# Tuning an antibody against a bacterial thermonuclease

The target is a bacterial protein of the thermonuclease family. Its site combines two helical stretches with neighboring loops, offering hydrophobic side chains, glutamates and exposed backbone. The binder is an antibody Fv with a heavy and a light chain, each numbered sequentially. Every structure and outcome here is computed, and no binder has been made or tested.

Target: MSSTAPSNSENDLYTYKAKITSVYDGDTVTANVDLGFKTWAHGEKIRLYRINTPEVRGVERPQGLISRDWLREKLMDKEVLIRTVRDKKGKYGRYLAEIFLDGVNINEQLVEEGLAEYKEY

Starting design: VH: EVKLVESGGGLVKPGGSLKLSCAASGFTFGDYAMSWVRQSPEKRLEWVAEVGFIRNFKYYPDTVTGRFTISRDNAKNILYLEMSSLRSEDTAMYYCTRPAMGGILVRVFDYWGQGTLVTVSA VL: DILLTQSPASLSASVGETVTITCRASENAGFFIAWYQQKQGKSPQLLVYNIDELAEGVPSRFSGSGSDTQFSLKINTLQPEDFGTYYCQHYFLRKYTFGGGTKLEIK

The predicted pose of the binder on its target:
Amino acid sequence: MSSTAPSNSENDLYTYKAKITSVYDGDTVTANVDLGFKTWAHGEKIRLYRINTPEVRGVERPQGLISRDWLREKLMDKEVLIRTVRDKKGKYGRYLAEIFLDGVNINEQLVEEGLAEYKEY
Amino acid sequence: EVKLVESGGGLVKPGGSLKLSCAASGFTFGDYAMSWVRQSPEKRLEWVAEVGFIRNFKYYPDTVTGRFTISRDNAKNILYLEMSSLRSEDTAMYYCTRPAMGGILVRVFDYWGQGTLVTVSA
Amino acid sequence: DILLTQSPASLSASVGETVTITCRASENAGFFIAWYQQKQGKSPQLLVYNIDELAEGVPSRFSGSGSDTQFSLKINTLQPEDFGTYYCQHYFLRKYTFGGGTKLEIK
């Protein structure tokens, strides 16, 4: 069999439907995550993987609100796909994930919009 | 040294089409968004197109939407602007520009080419 | 869209003088104001961004200031190479707006 694509659906094992219920800042949201079998993880905190946005407190607040408000306009109350990095919460009680809206990776779109920068883990 | 060199300008009749090119060198082209800014005969500056560098999304003001198409060839380091349904108000010097990457929400143009002239006249 | 009105439209000054060029925004512009210099026959060059941050290589005789809807570019002790046209620009989320320009001529 040719290796024309990664066929093992590894990304699909960590991909869930979700509804965004709040946006705290440009890289932190809360979602209700559909686990299937009539089971939902309610109020899950999601940290957008590989990016950083300005803080919504302190001296960065004006810039932080701009990134937050953009993300809020984009995602609030929307059904999205989330793809978690490992199926575990980090040390701050948040899942690290990428968010997809209508096939568009929002983590990447934030960077292209100049609203976030890449962050190394 | 960053260098942007435009070409493809010329005289065209209203309703006509042109394709502009911008050859880029001196930086990693695929790491930057790229834009076109034009300057009218009255010396007014107007941004007319931008293409991203990660997803290559394309952005336009209402004045040119549906008539202009920006694109890029990262293998050749060339930025393009296809213009159609040209009008007399499209007469301008067209500059290839590189948006800065020097911080979140900093969207200024730190490098400009020398421009290519487009004249739309009956 | 935000509108930028520059004043004066033209200005004559002598070498060694200090001049101030203003840019008025139709609504609160935040800190998203830049200034460009265009010498005759050349393309624009960035001078100032984020109101008061000098671009690399720009002499300290240039300074930006302002807030809300009123912004200024000050040029101390004019040099012969400072004559040309100056543009302010507002930039926000791929909405780019330029002022009409201020032509600075030698007296």

Each trial is compared with the reference, the best design up to that point, beginning with the starting design.

## Trial 1

Heavy G52 grazes target E112, and light L93 rests against target L115. What follows from heavy G52->T with light L93->Y?

Predicted binding is weaker, so the reference stays. The variant cannot be placed reliably, leaving its contacts unknown. Threonine may restrict a loop that needs glycine, or tyrosine may fit poorly beside target L115.

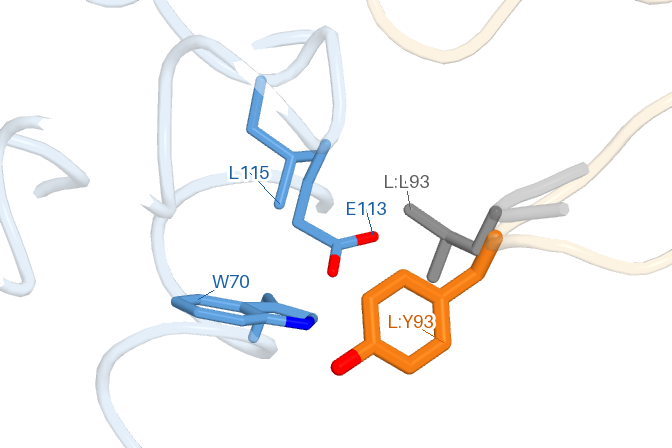
Light L93->Y, overlaid on the reference pose near target W70, E113 and L115, with the old side chain gray, the new one orange and the target blue. Each close-up shows one of several predicted models, with close polar atoms joined by dashes; the text goes by what most predictions agree on, which may be fewer bonds.

## Trial 2

Heavy L105 lies against target Q63, I66 and L115 and forms a backbone-to-backbone hydrogen bond with target G114. Heavy R107 skims target E112, E113 and G114. How do heavy L105->I and R107->N fare?

The pair underperforms in silico and is dropped. No dependable pose emerges. Isoleucine is as hydrophobic as leucine but branches closer to the backbone, which could disturb that hydrogen bond; the asparagine's share is unknown.

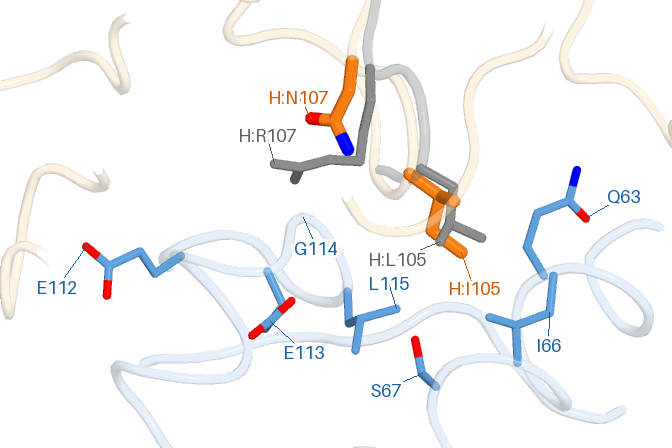
Heavy L105->I and R107->N with target Q63, I66 and E112 through L115.

## Trial 3

Heavy F57 leans on target V104, while heavy L105 meets target Q63, I66, G114 and L115. What happens with heavy F57->K and L105->T?

A predicted loss leaves the reference in place. The binding geometry is uncertain. Threonine shares isoleucine's early branch and is also smaller and more polar, so it may suit this partly hydrophobic patch poorly, though the lysine could contribute.

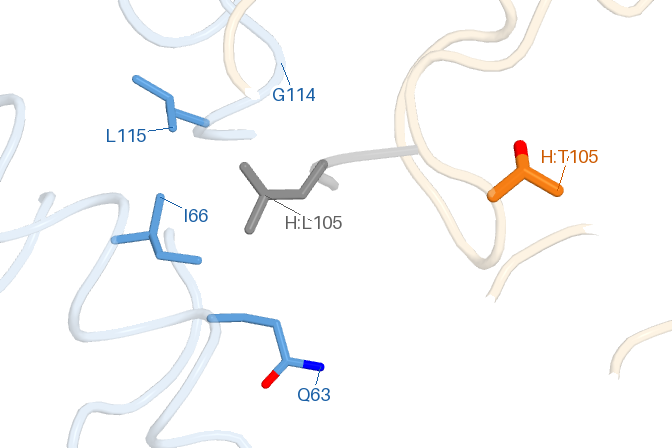
Heavy L105->T, overlaid on the reference pose beside target Q63, I66, G114 and L115.

## Trial 4

Heavy I54 nestles among target E108, V111, E112 and Y118, its backbone hydrogen-bonded to E112. With heavy F57 touching target V104, what is the effect of heavy I54->S and F57->V?

The modelled interface deteriorates, and neither change is kept. There is no trustworthy pose to inspect, but serine probably cannot fill the space that isoleucine occupies against target V111 and Y118.

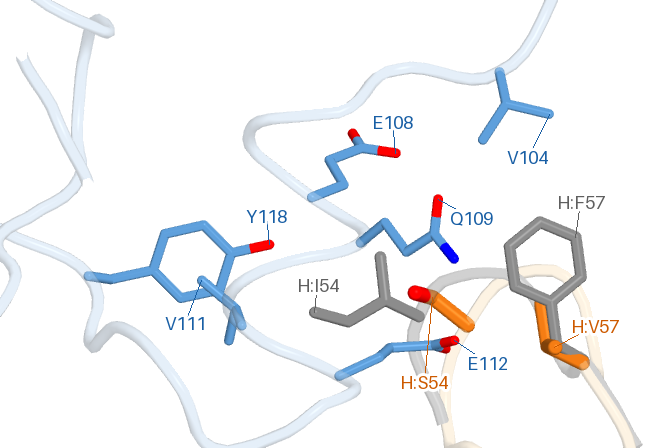
Heavy I54->S and F57->V, overlaid on the reference pose near target V104, E108, V111, E112 and Y118.

## Trial 5

Heavy Y59 hydrogen-bonds to target E113, and heavy R107 only brushes target E112 through G114. What do heavy Y59->W and R107->K do?

Together they are predicted to be deleterious, and the reference stands. The variant's placement is unresolved. Lysine preserves the charge, whereas tryptophan removes the hydroxyl suited to a glutamate partner, making it the likelier cause.

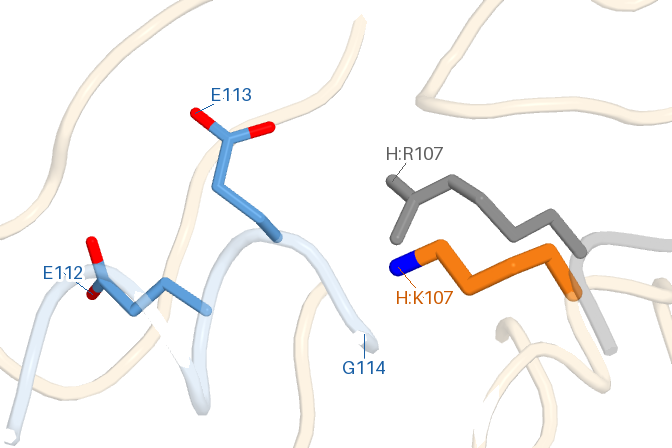
Heavy R107->K beside target E112, E113 and G114.

## Trial 6

Heavy G52 sits at the edge of target E112, and heavy Y59 bonds to target E113. How does the design respond to heavy G52->P and Y59->I?

It underperforms in silico, so both changes are discarded. No pose is convincing. Proline restricts the backbone and isoleucine has no side-chain hydrogen-bond donor, and either could unsettle the hold on these glutamates.

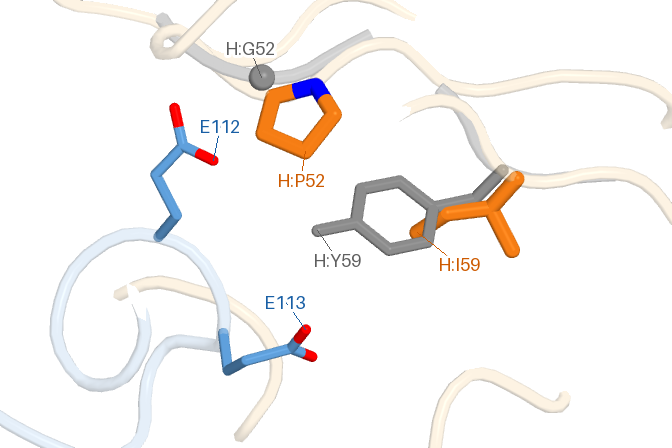
Heavy G52->P and Y59->I, overlaid on the reference pose at target E112 and E113.

## Trial 7

Heavy R55 hydrogen-bonds to target E112 through its backbone, while heavy F57 contacts target V104. What comes of heavy R55->F and F57->T?

The modelled interface improves, and this variant becomes the reference. Heavy F55 keeps the backbone bond and spreads across target V104, E108, Q109 and E112, while heavy T57 just reaches E112. The new ring apparently takes over the V104 contact and adds more, since even polar side chains have carbon stems to lie against. Neither change is tested alone.

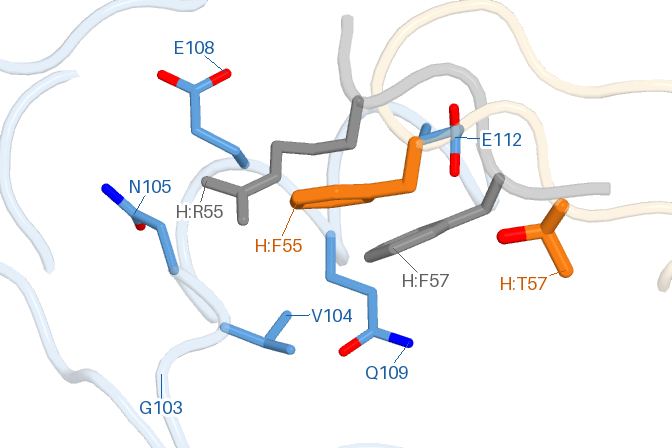
Heavy R55->F and F57->T with target V104, E108, Q109 and E112.

## Trial 8

Heavy G52 has slight contact with target E112, which heavy F53 both presses against and binds through its backbone. What results from heavy G52->D and F53->L?

Predicted binding is much weaker, and the reference is retained. The complex has no reliable arrangement. Aspartate may cost the loop its shape and also brings negative charge near a glutamate, while leucine gives up the aromatic ring.

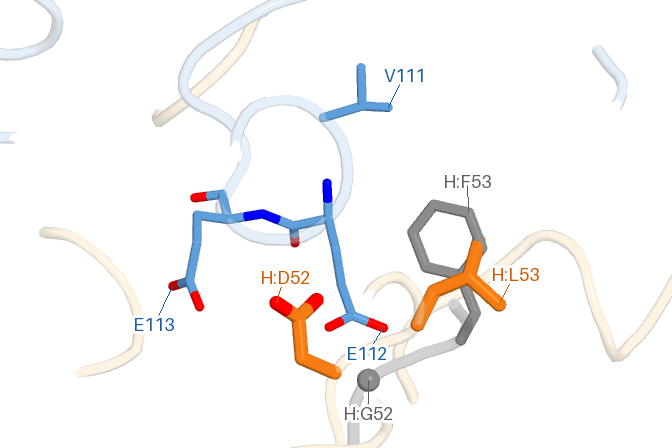
Heavy G52->D and F53->L, overlaid on the reference pose near target V111, E112 and E113.

## Trial 9

Heavy F53 lies against and backbone-bonds to target E112, and light F92 touches target I66. How do heavy F53->R and light F92->Y compare?

They bring a predicted loss and are set aside. Light Y92 still meets target I66. Heavy R53 keeps the backbone bond but loses the packing, and heavy F55 loses target V104. Arginine forms no salt bridge here, which suggests that the ring's support of the loop matters more than an opposite charge.

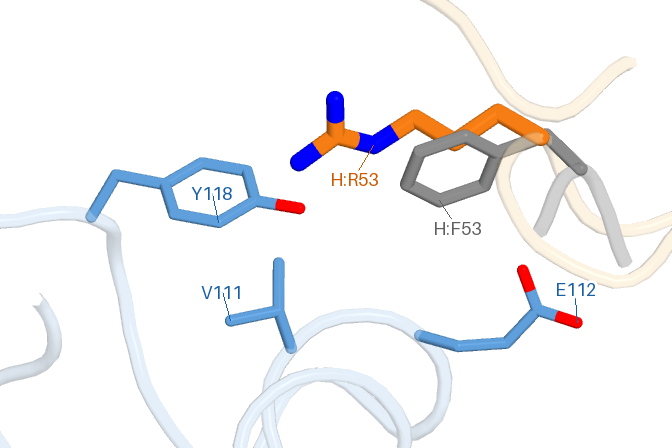
Heavy F53->R near target V111, E112 and Y118.

## Trial 10

Neither heavy A100 nor light G30 touches the target consistently. What happens with heavy A100->S and light G30->M?

Predicted binding is stronger, and both enter the reference. Light M30 reaches target P62 and I66, and light F31 gains contact with P62. Heavy S100 stays off the target. Methionine's flexible, nonpolar chain plausibly extends the hydrophobic cover of this helix, although an indirect effect of serine remains possible.

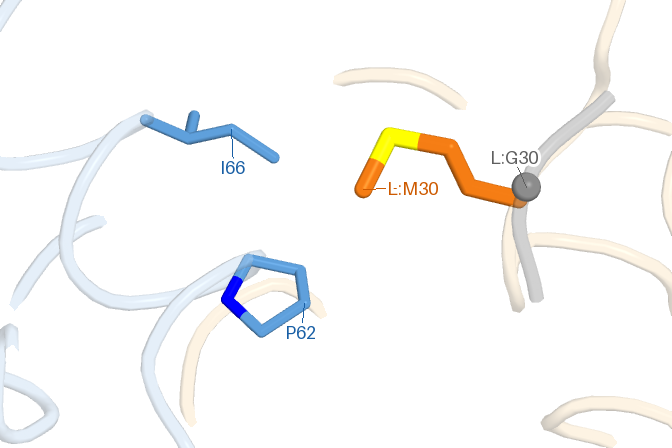
Light G30->M beside target P62 and I66.

## Trial 11

Heavy G52 borders target E112, and heavy Y59 hydrogen-bonds to target E113. What is the result of heavy G52->R and Y59->T?

The modelled interface deteriorates sharply, so the reference holds. Heavy R52 settles against target E112, but heavy T59 has no stable contact, and heavy R107 loses a hydrogen bond that it makes to the E112 backbone in the reference. Threonine seems too short to replace tyrosine, and arginine may distort the loop despite its new contact.

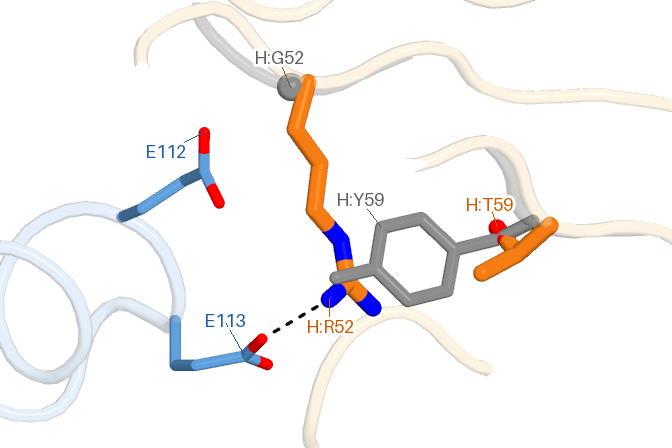
Heavy G52->R and Y59->T with target E112 and E113.

## Trial 12

Heavy F55 covers target V104, E108, Q109 and E112, while heavy N56 grazes E112. How do heavy F55->Y and N56->R perform?

The combination is predicted to be deleterious and is not adopted. Heavy Y55 keeps target V104 and the backbone bond to E112, and adds a hydrogen bond to the target N105 backbone. However, it no longer lies against E108, Q109 or E112, and heavy I54 loses target V111. Heavy R56 remains peripheral. The hydroxyl may draw the ring away from more useful packing.

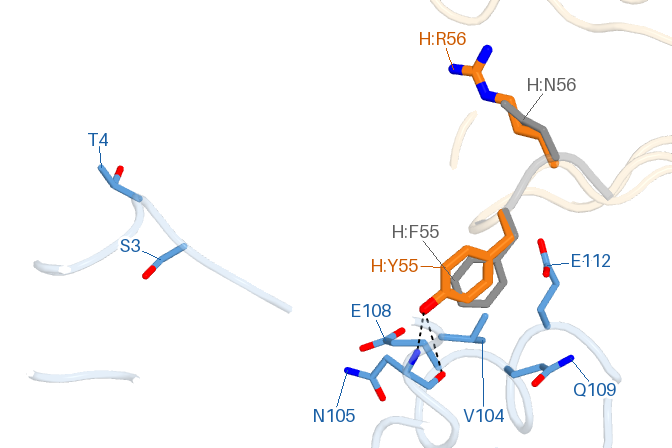
Heavy F55->Y and N56->R near target V104, N105, E108, Q109 and E112.

## Trial 13

Heavy G52 skirts target E112, and heavy F53 packs and backbone-bonds there. What follows from heavy G52->S and F53->V?

A large predicted loss leaves the reference unchanged. The pose is too uncertain to read. Even a small side chain may disturb the backbone shape that glycine allows, but valine's replacement of the ring could equally be responsible.

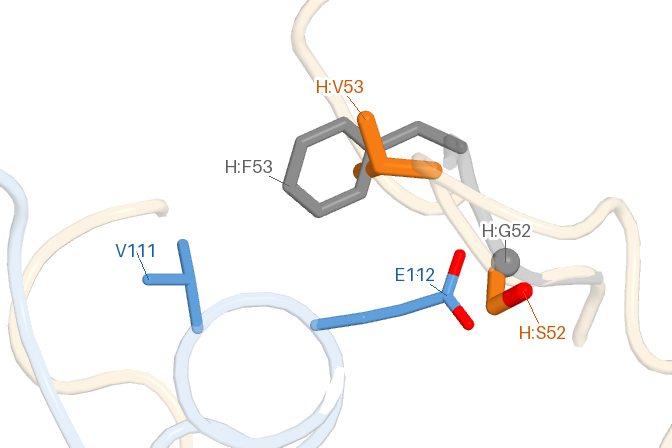
Heavy G52->S and F53->V, overlaid on the reference pose beside target V111 and E112.

## Trial 14

Heavy F55 spans target V104, E108, Q109 and E112. Heavy L105 meets target Q63 and I66 and bonds to the G114 backbone. What do heavy F55->S and L105->I do?

The variant underperforms badly in silico and is dropped. It finds no dependable placement. Serine removes a broad packing surface and isoleucine again branches early, so two parts of the interface may suffer at once.

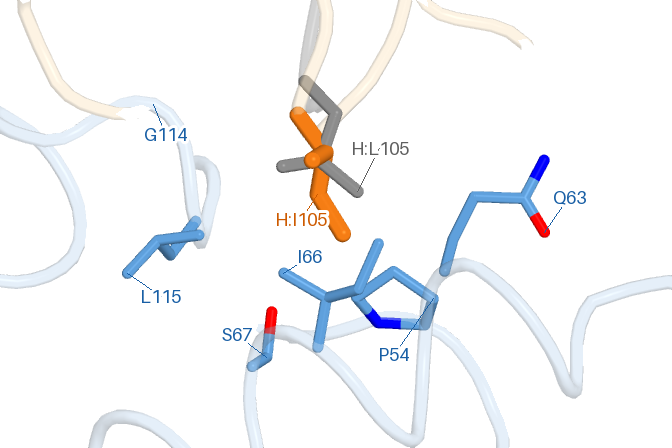
Heavy L105->I among target P54, Q63, I66, G114 and L115.

## Trial 15

Heavy M101 and G102, in CDR-H3, have no lasting target contacts. What is the effect of heavy M101->I and G102->L?

The pair outperforms the reference in silico and replaces it. Neither new residue engages the target, and heavy R107 loses its bond to the target E112 backbone. The contacts do not explain the gain; a better-shaped loop is one possibility.

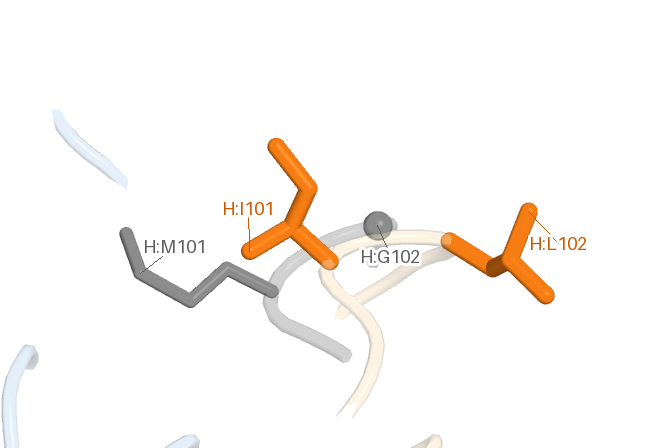
Heavy M101->I and G102->L, with no target residue close enough to draw.

## Trial 16

Heavy R107 brushes target E112 through G114. Light R94 hydrogen-bonds to the target E112 backbone and both contacts and salt-bridges E113. How do heavy R107->T and light R94->K fare?

They are predicted to be beneficial, and both are kept. Heavy T107 has no persistent contact, and light K94 retains the hydrogen bond and packing without the salt bridge. Heavy N56 gains a backbone bond to target E112, and heavy Y59 now also rests against target E113. Removing two bulky arginines may let these neighbors settle closer.

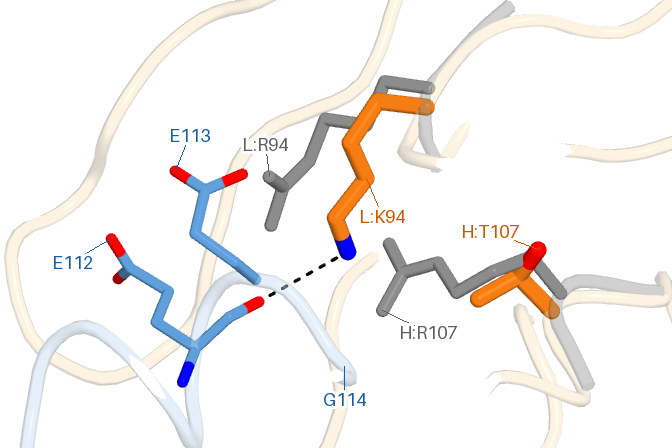
Heavy R107->T and light R94->K with target E112, E113 and G114.

## What the predictions favor

The best design overall comes from trial 16. Its modelled interface is confident, and its predicted binding is much stronger than that of the starting design. It carries heavy R55->F, F57->T, A100->S, M101->I, G102->L and R107->T, with light G30->M and R94->K.

Final design: VH: EVKLVESGGGLVKPGGSLKLSCAASGFTFGDYAMSWVRQSPEKRLEWVAEVGFIFNTKYYPDTVTGRFTISRDNAKNILYLEMSSLRSEDTAMYYCTRPSILGILVTVFDYWGQGTLVTVSA VL: DILLTQSPASLSASVGETVTITCRASENAMFFIAWYQQKQGKSPQLLVYNIDELAEGVPSRFSGSGSDTQFSLKINTLQPEDFGTYYCQHYFLKKYTFGGGTKLEIK

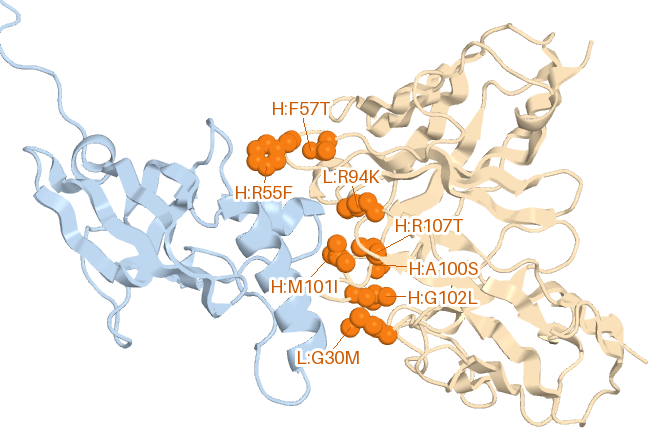
The final complex, with the target pale blue, the binder pale orange and side chains that differ from the start as orange spheres.

Target E112 is the hub. It hydrogen-bonds with the backbone of heavy F53 through N56, and with heavy T57 and light K94. The predictions favor keeping heavy G52 and F53 in this loop, with hydrophobic bulk at heavy I54 and a plain aromatic ring at heavy F55 to cover target V104, E108, Q109 and V111. Target E113 suits the long reach and hydroxyl of heavy Y59.

Elsewhere they favor nonpolar side chains. Heavy I104, which was never varied, covers target T53, P54 and L115 through E117. Heavy L105 fits against target Q63 and I66 while bonding to the G114 backbone. Light M30, F31, F32 and F92 cover the helix around target P62 and I66, and light L93 meets target L115.

Because every change came with a partner, the cautions are inferences. The predictions argue against replacing heavy G52, F53 or Y59, shrinking heavy I54 or F55, adding a hydroxyl to heavy F55, or putting an early-branching side chain at heavy 105. Nor do they support adding arginines merely because the site is acidic: close packing and backbone hydrogen bonds appear to matter more.